Reading a nanobody interface one mutant at a time

The surface this nanobody covers is mostly helical, a strip of nonpolar side chains that runs into charged ones, with loops at its edges. It belongs to a bacterial ATPase AAA-type core domain-containing protein, possibly a single domain of it. All structures here are predicted, and every change in binding comes from a model's scoring of those interfaces, with nothing measured.

Target sequence: METQIKDSLITLLDAIKASNGTVVVDEMEKLDKFLDEGRTTLHPQLVHFLEKRSYAKAVMFLGGESDIPVGICGGRAGRPAGN

Starting nanobody: QVQLVESGGGLVQPGGSLRLSCVASGFTLESDPFLLIGWFRQAPGKEREGLSRIVNFLGGTTSYSDSVKGRFTISRDNAKNTVYLQMNSLKPEDTAVYYCARSLSAIFRAEEYDYWGQGTQVTVSS

A model of the two together, with the target as the first chain:
Amino acid sequence: METQIKDSLITLLDAIKASNGTVVVDEMEKLDKFLDEGRTTLHPQLVHFLEKRSYAKAVMFLGGESDIPVGICGGRAGRPAGN
Amino acid sequence: QVQLVESGGGLVQPGGSLRLSCVASGFTLESDPFLLIGWFRQAPGKEREGLSRIVNFLGGTTSYSDSVKGRFTISRDNAKNTVYLQMNSLKPEDTAVYYCARSLSAIFRAEEYDYWGQGTQVTVSS
Repeated sequence: METQIKDSLITLLDAIKASNGTVVVDEMEKLDKFLDEGRTTLHPQLVHFLEKRSYAKAVMFLGGESDIPVGICGGRAGRPAGN
Repeated sequence: QVQLVESGGGLVQPGGSLRLSCVASGFTLESDPFLLIGWFRQAPGKEREGLSRIVNFLGGTTSYSDSVKGRFTISRDNAKNTVYLQMNSLKPEDTAVYYCARSLSAIFRAEEYDYWGQGTQVTVSS
């Protein structure tokens, strides 16, 4: 599930940069389905980021900071989960 | 006090056009970046079918079901707190009651929508 969530998050952030609204909404839907299915099994911090739609923070939490498109909020290194 | 009120339905010939309106009250369409307004329809004996939705994200992001893509356009006017559905190239199969609804979930399923309008009848017939 986490690999699918990470792939969906990266696709979403790429779509934001490309202004591809159809893909953005489709990926938001996939992420909300993953959240519903995994609410009790996913790491609580990941659940929190998905609930708040903090997508860049969710990618950083999953160890994919370098996959965030340049120019997207959180596309530069920040401290995951710590501050 | 959250209300959605549809209008603009009626009788139209095949190939015709209609513009539906959904006036929101009790909240503003721009108040939450993740708020979705969706259009659904229900033909007699069928389940409600999701047609189109708009979310505030990226200044108003839209999506469409395959059954209406290219024929229907969702839009909004934030000053009037109103969402529209422009329906072109109408077919007899488009005959249904049309509803607008509100959700904070991106899952495009009627069960995920928490506030519904009363519906407006659209009839496409010669």

Residues are numbered sequentially along each chain, without an antibody numbering scheme. Mutations are always in the binder, and each mutant is compared with the parent, the best design up to that point.

What happens when CDR2 takes F57M, L58V and T61Q together? Phe57 rests on target Ile16 and Val24, Leu58 grazes Val24, and Thr61 lies against target Gly21 and Val25. The mutant ranks worse. The model cannot place it reliably. A poorer fit on this nonpolar patch is plausible, but no single mutation can be blamed.

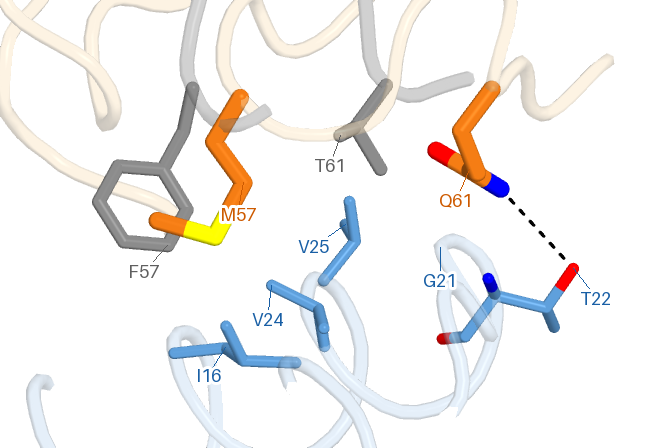
T61Q and F57M near target Ile16, Gly21, Val24 and Val25, with old side chains gray, new ones orange and target residues blue. In every panel, a dashed line is a polar contact in that particular model; only those that persist from model to model count as bonds in the text.

How does S105D fare in CDR3, where the serine only brushes target Asp32 and Arg53? It is predicted to bind far more weakly. No dependable pose emerges, though a larger, negative side chain may be both crowded and repelled beside Asp32.

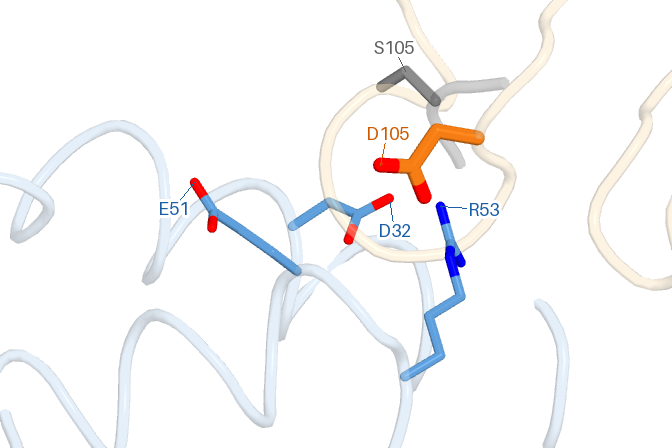
S105D laid onto the parent's pose, with target Asp32, Glu51 and Arg53.

What about R53Y, T62I and S105K? In CDR2, the binder's own Arg53 forms a salt bridge with target Glu29 and Thr62 skims target Thr22, while Ser105 sits by target Asp32 and Arg53. This mutant ranks far worse, and its placement is uncertain. Tyrosine cannot keep the salt bridge and lysine may be too long for position 105, but these effects cannot be separated.

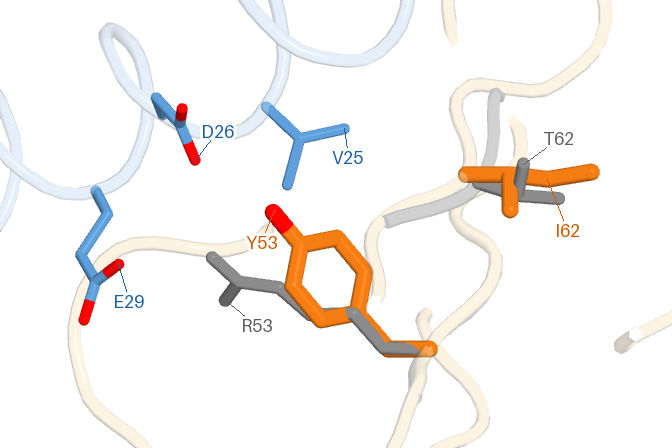
R53Y and T62I laid onto the parent's pose, with target Val25, Asp26 and Glu29.

What does E112K do at a CDR3 position whose glutamate lies near target Asp36? The mutant outperforms the parent in silico and takes its place. Lys112 forms a salt bridge with Asp36, so the likely gain is that repulsion between two acids becomes attraction between opposite charges.

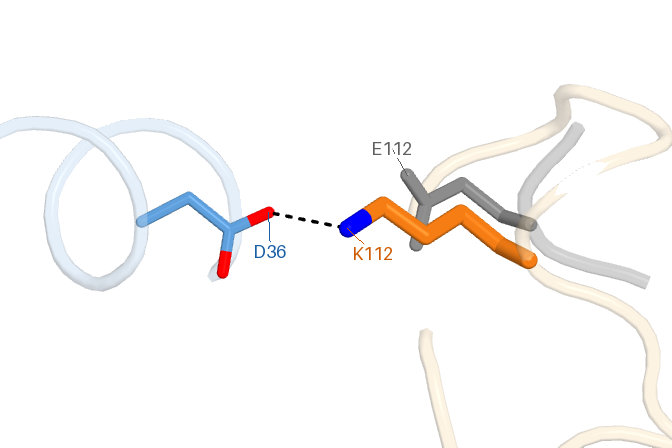
E112K beside target Asp36.

How does the new parent respond to V55Y, T61Y and F108Y? Val55 in CDR2 grazes target Val25, Thr61 covers target Gly21 and Val25, and Phe108 in CDR3 makes a backbone hydrogen bond to target Glu29. The result is far inferior by the score, with no trustworthy pose. Each tyrosine is larger than the residue it replaces, so crowding is one possible cause.

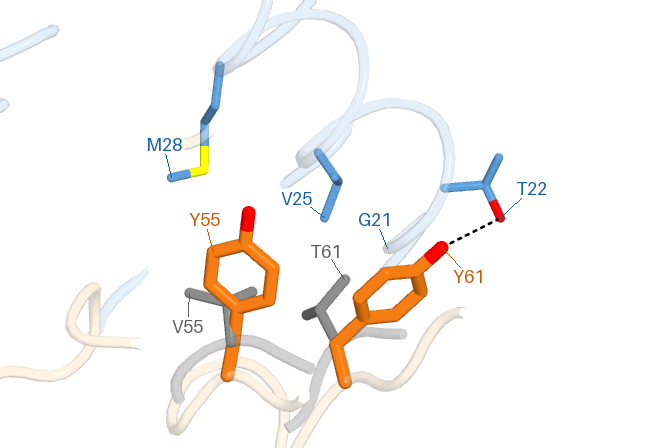
T61Y and V55Y with target Gly21, Thr22, Val25 and Met28.

Given that Phe108 bonds to target Glu29 through the backbone, what should we expect of F108T alone? Predicted binding is much weaker, and the model settles on no clear arrangement. The contacts do not explain this, since threonine offers the same backbone. Perhaps the ring supports the shape of CDR3.

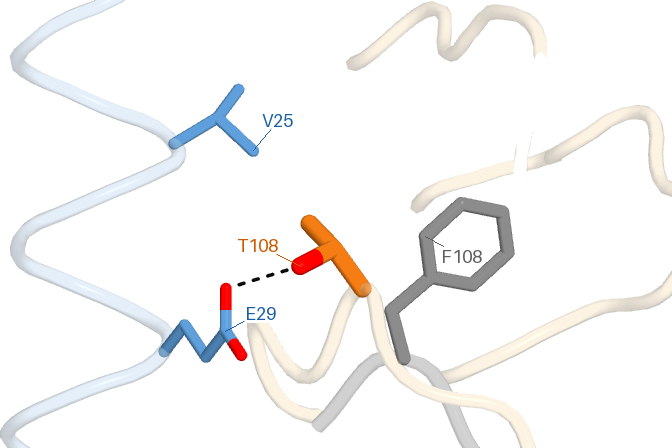
F108T with target Val25 and Glu29.

What if CDR3 receives S105N, I107T and F108I? Ser105 lightly meets target Asp32 and Arg53, Ile107 leans on target Asp32 and Lys33, and Phe108 has its backbone bond to target Glu29. The mutant underperforms heavily in silico and cannot be positioned with confidence. Positions 105 and 108 have each proved sensitive alone, so either could contribute, as could the shorter side chain at 107.

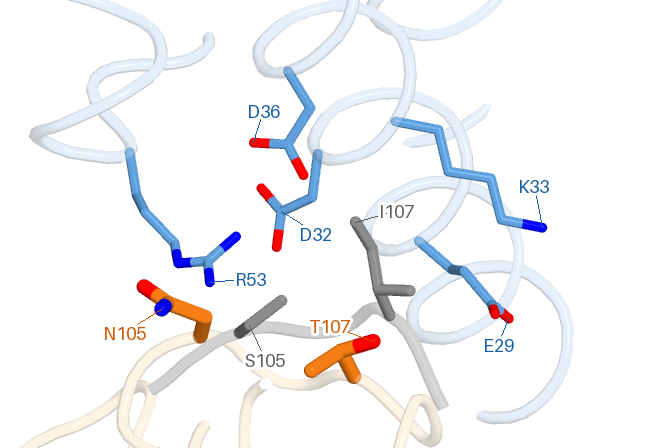
I107T and S105N laid onto the parent's pose, with target Asp32, Lys33 and Arg53.

Does T61V make a difference where threonine lies against target Gly21 and Val25? It ranks about level with the parent, which stays. Valine has nearly the same shape and covers the same residues, suggesting that the threonine hydroxyl contributes little.

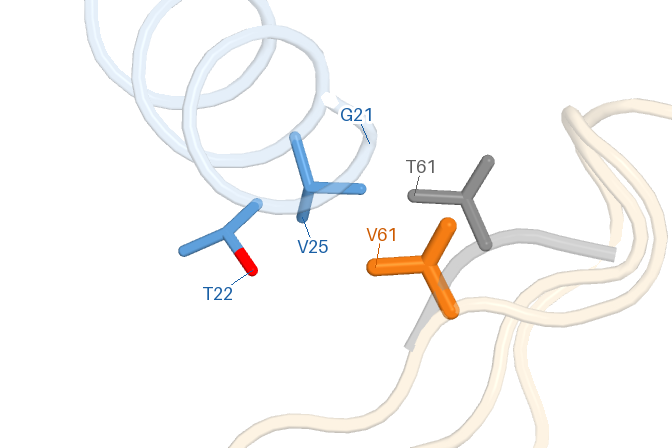
T61V with target Gly21, Thr22 and Val25.

And what of T61P, at that same contact with target Gly21 and Val25? Predicted binding is essentially unchanged, and the parent is kept. Proline only grazes target Thr22, but binder Phe34, Leu58 and Thr62 gain packing against target Tyr55, Val24 and Val25, respectively. These contacts may make up for the local loss.

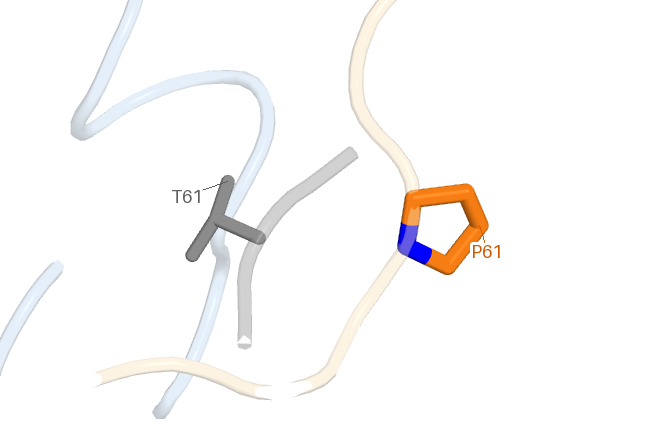
T61P with the parent laid onto the new pose, and no target residue near enough to draw.

Can L36F matter, when this CDR1 leucine has no lasting contact with the target? The mutant is predicted to bind more tightly and becomes the parent, with Lys112 retained. Phe36 sits against target Val25 and Met28. Its larger ring apparently reaches nonpolar surface that leucine leaves uncovered.

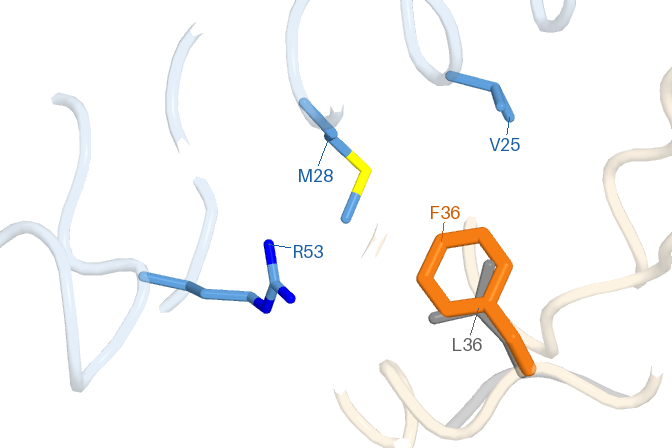
L36F with target Val25, Met28 and Arg53.

Where do R53G, F57D and L58K leave us? Binder Arg53 pairs with target Glu29, Phe57 now contacts target Ile16, Val24 and Ala77, and Leu58 rests on Val24. The combination ranks far worse and has no reliable pose. It removes a salt bridge and brings charges to a nonpolar patch, and either could be costly.

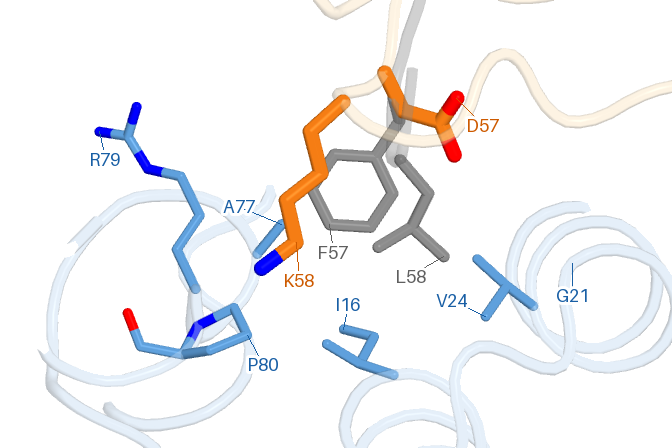
F57D and L58K laid onto the parent's pose, with target Ile16, Val24 and Ala77.

How does A106K fare, given that this CDR3 alanine lies against target Met28 and Glu29 and makes a backbone hydrogen bond to Asp32? By the score it is far inferior. Its docking is uncertain, but lysine probably lacks room where a methyl group fits, however attractive the nearby acids look.

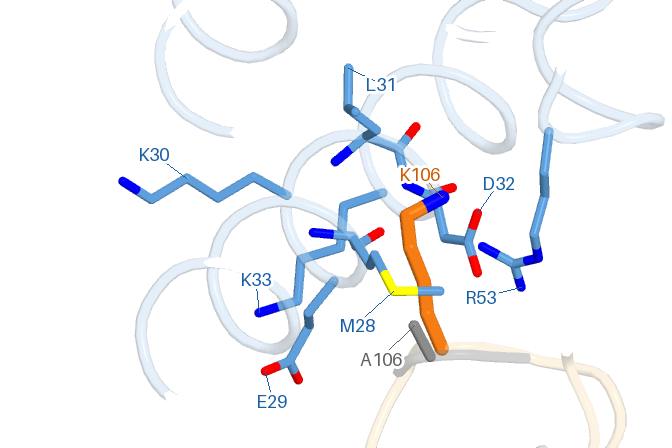
A106K laid onto the parent's pose, with target Met28, Glu29 and Asp32.

What follows from F36H, A106I and I107Y? Phe36 covers target Val25 and Met28, Ala106 meets target Met28, Glu29 and Asp32, and Ile107 lies along target Asp32 and Lys33. Binding is predicted to be much weaker, and no convincing complex appears. A more polar ring at 36 and added bulk in CDR3 are both possible causes.

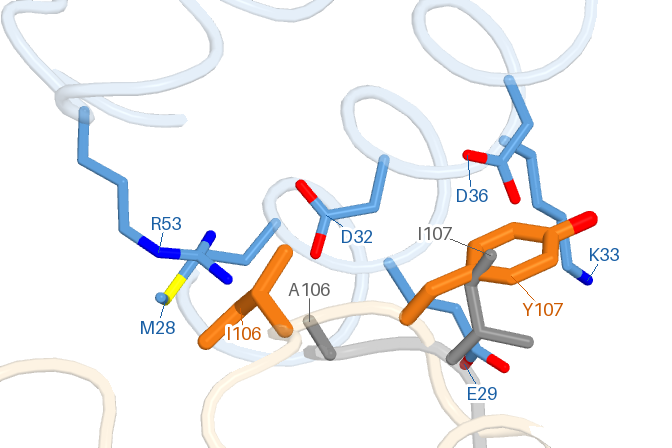
I107Y and A106I laid onto the parent's pose, with target Met28, Glu29, Asp32 and Lys33.

What does F36R do in place of the ring on target Val25 and Met28? It underperforms by a wide margin in silico. Arg36 loses that packing and lies near the target's Arg53, positive against positive. These penalties probably outweigh the packing that binder Ala106 gains on target Asp32.

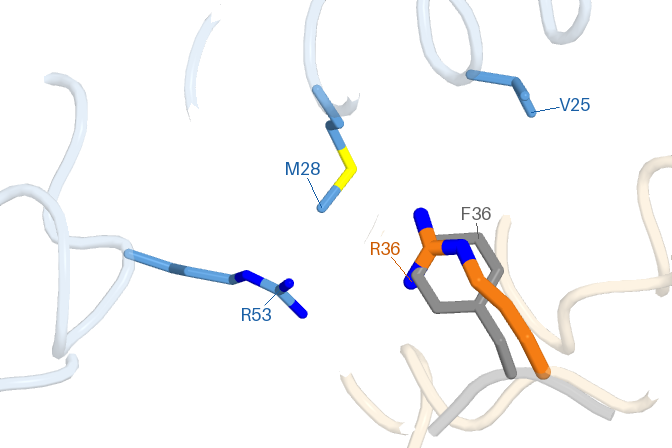
F36R with target Val25, Met28 and Arg53.

How about I107R, where isoleucine leans on target Asp32 and Lys33? This mutant ranks worse. Arginine keeps both contacts and adds a salt bridge to target Asp36, so the contacts alone do not account for the result. Restraining a long, flexible side chain and stripping water from it may cost more than the bridge returns.

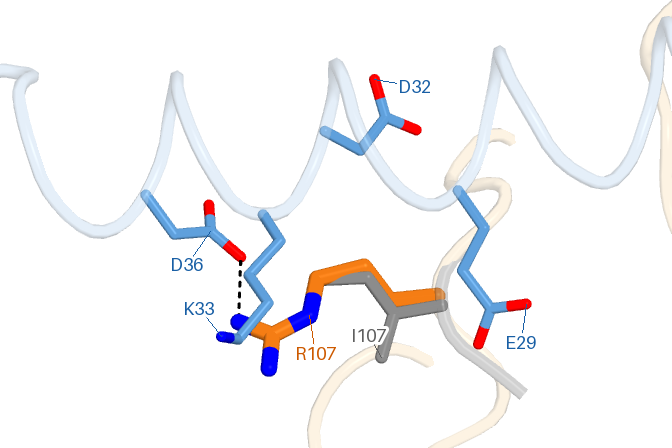
I107R with target Asp32, Lys33 and Asp36.

What comes of R53N with A106I and I107Y? The binder's Arg53 bridges to target Glu29, while Ala106 and Ile107 together cover target Met28, Glu29, Asp32 and Lys33. The mutant is greatly inferior by the score, and its pose is unresolved. Both mutants carrying this bulky CDR3 pair do poorly, which suggests crowding, although losing the salt bridge could also matter here.

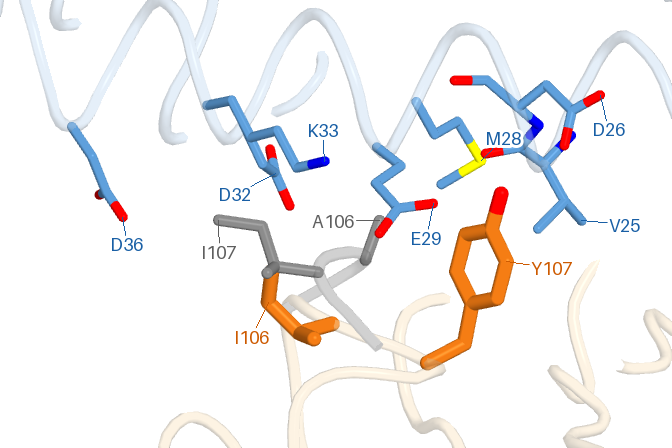
I107Y and A106I laid onto the parent's pose, with target Met28, Glu29, Asp32 and Lys33.

Where does F108H fall, at the residue whose backbone bonds to target Glu29? It is predicted to bind more weakly. His108 preserves the bond, and the drop is smaller than threonine's against its own parent. A flat ring may supply part of the support that phenylalanine gives the loop.

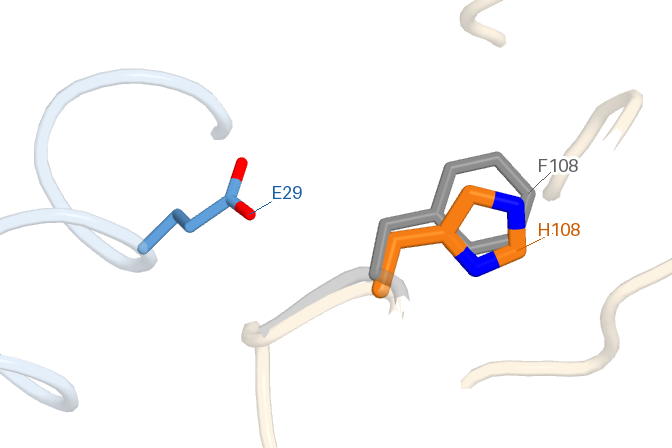
F108H beside target Glu29.

What happens with I107E, again replacing the isoleucine on target Asp32 and Lys33? It ranks far below the parent. Glu107 still rests on Lys33, but loses the packing on Asp32 and approaches target Asp36. Since arginine also falls short here, a nonpolar side chain seems preferred, with repulsion a likely extra penalty for glutamate.

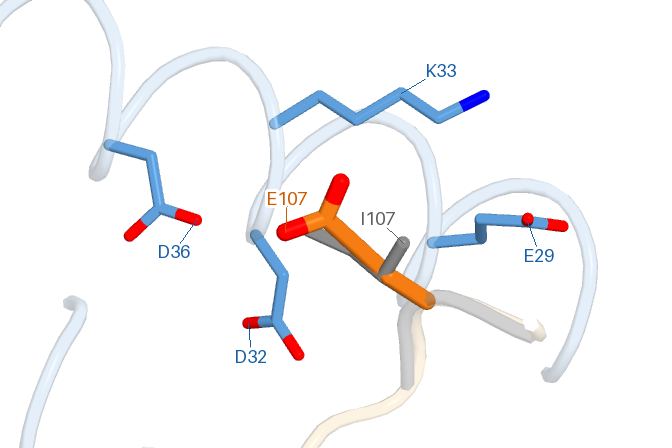
I107E with target Asp32, Lys33 and Asp36.

How do P33A, F34Q and F57I act together? In CDR1, Pro33 has no steady partner and Phe34 contacts target Met28, Arg53, Arg76 and Ala77, while Phe57 in CDR2 covers target Ile16, Val24 and Ala77. The mutant ranks better and becomes the parent. Ala33 likewise makes no regular contact, Gln34 only brushes target Met28 and Arg53, and Ile57 settles on target Val24 and Met28. Isoleucine may suit the helix better, but the contacts give no clear explanation and the credit belongs to the set.

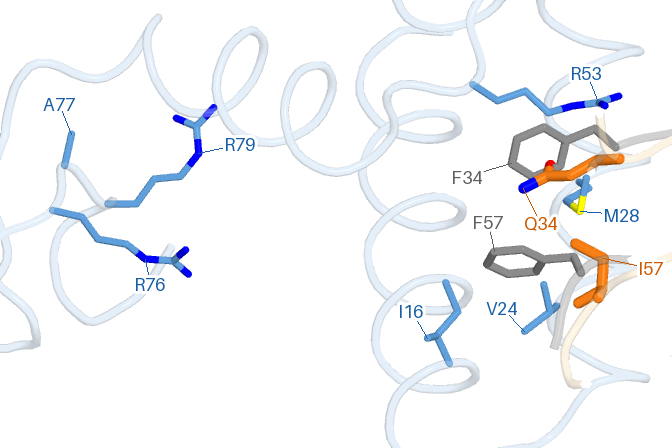
F57I and F34Q with target Ile16, Val24, Met28, Arg53 and Ala77.

This last parent is the best design of the series. It carries P33A, F34Q, L36F, F57I and E112K, ranks far better than the starting nanobody, and has a confidently predicted interface.

Final nanobody: QVQLVESGGGLVQPGGSLRLSCVASGFTLESDAQLFIGWFRQAPGKEREGLSRIVNILGGTTSYSDSVKGRFTISRDNAKNTVYLQMNSLKPEDTAVYYCARSLSAIFRAEKYDYWGQGTQVTVSS

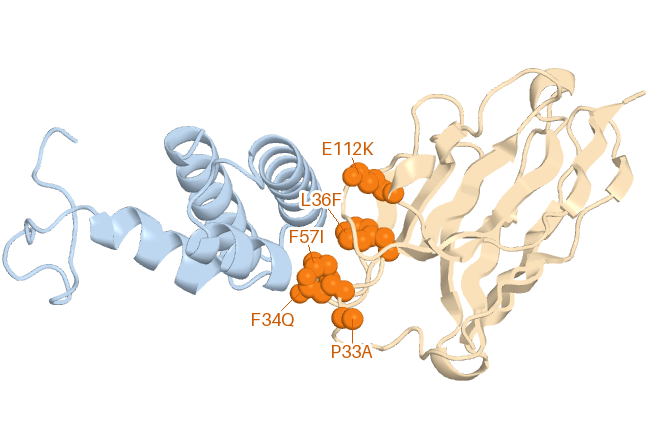
The final complex, with the target pale blue, the binder pale orange and side chains that differ from the start as orange spheres.

So what does this target want from a binder? On its nonpolar strip, the predictions favor hydrophobic side chains that reach the surface, most clearly Phe36 on target Val25 and Met28. The best design also sets Ile57 on target Val24 and Met28, and Leu58 against target Ser19. Position 61 is more forgiving, with threonine, valine and proline ranking alike.

On the charged stretch, the favored design pairs binder Arg53 with target Glu29 and binder Lys112 with target Asp36. CDR3 adds backbone hydrogen bonds from Leu104, Ala106 and Phe108 to target Arg53, Asp32 and Glu29, respectively. That loop ranks best with small residues at 105 and 106, isoleucine at 107 and phenylalanine at 108.

The predictions disfavor acidic residues near target Asp32 and Asp36, a positive charge at binder position 36 beside target Arg53, and bulk at position 106. Opposite charges alone do not ensure tighter predicted binding: lysine helps at 112, where it replaces a like charge, but basic residues hurt at 106 and 107, where they replace nonpolar side chains already resting on the helix.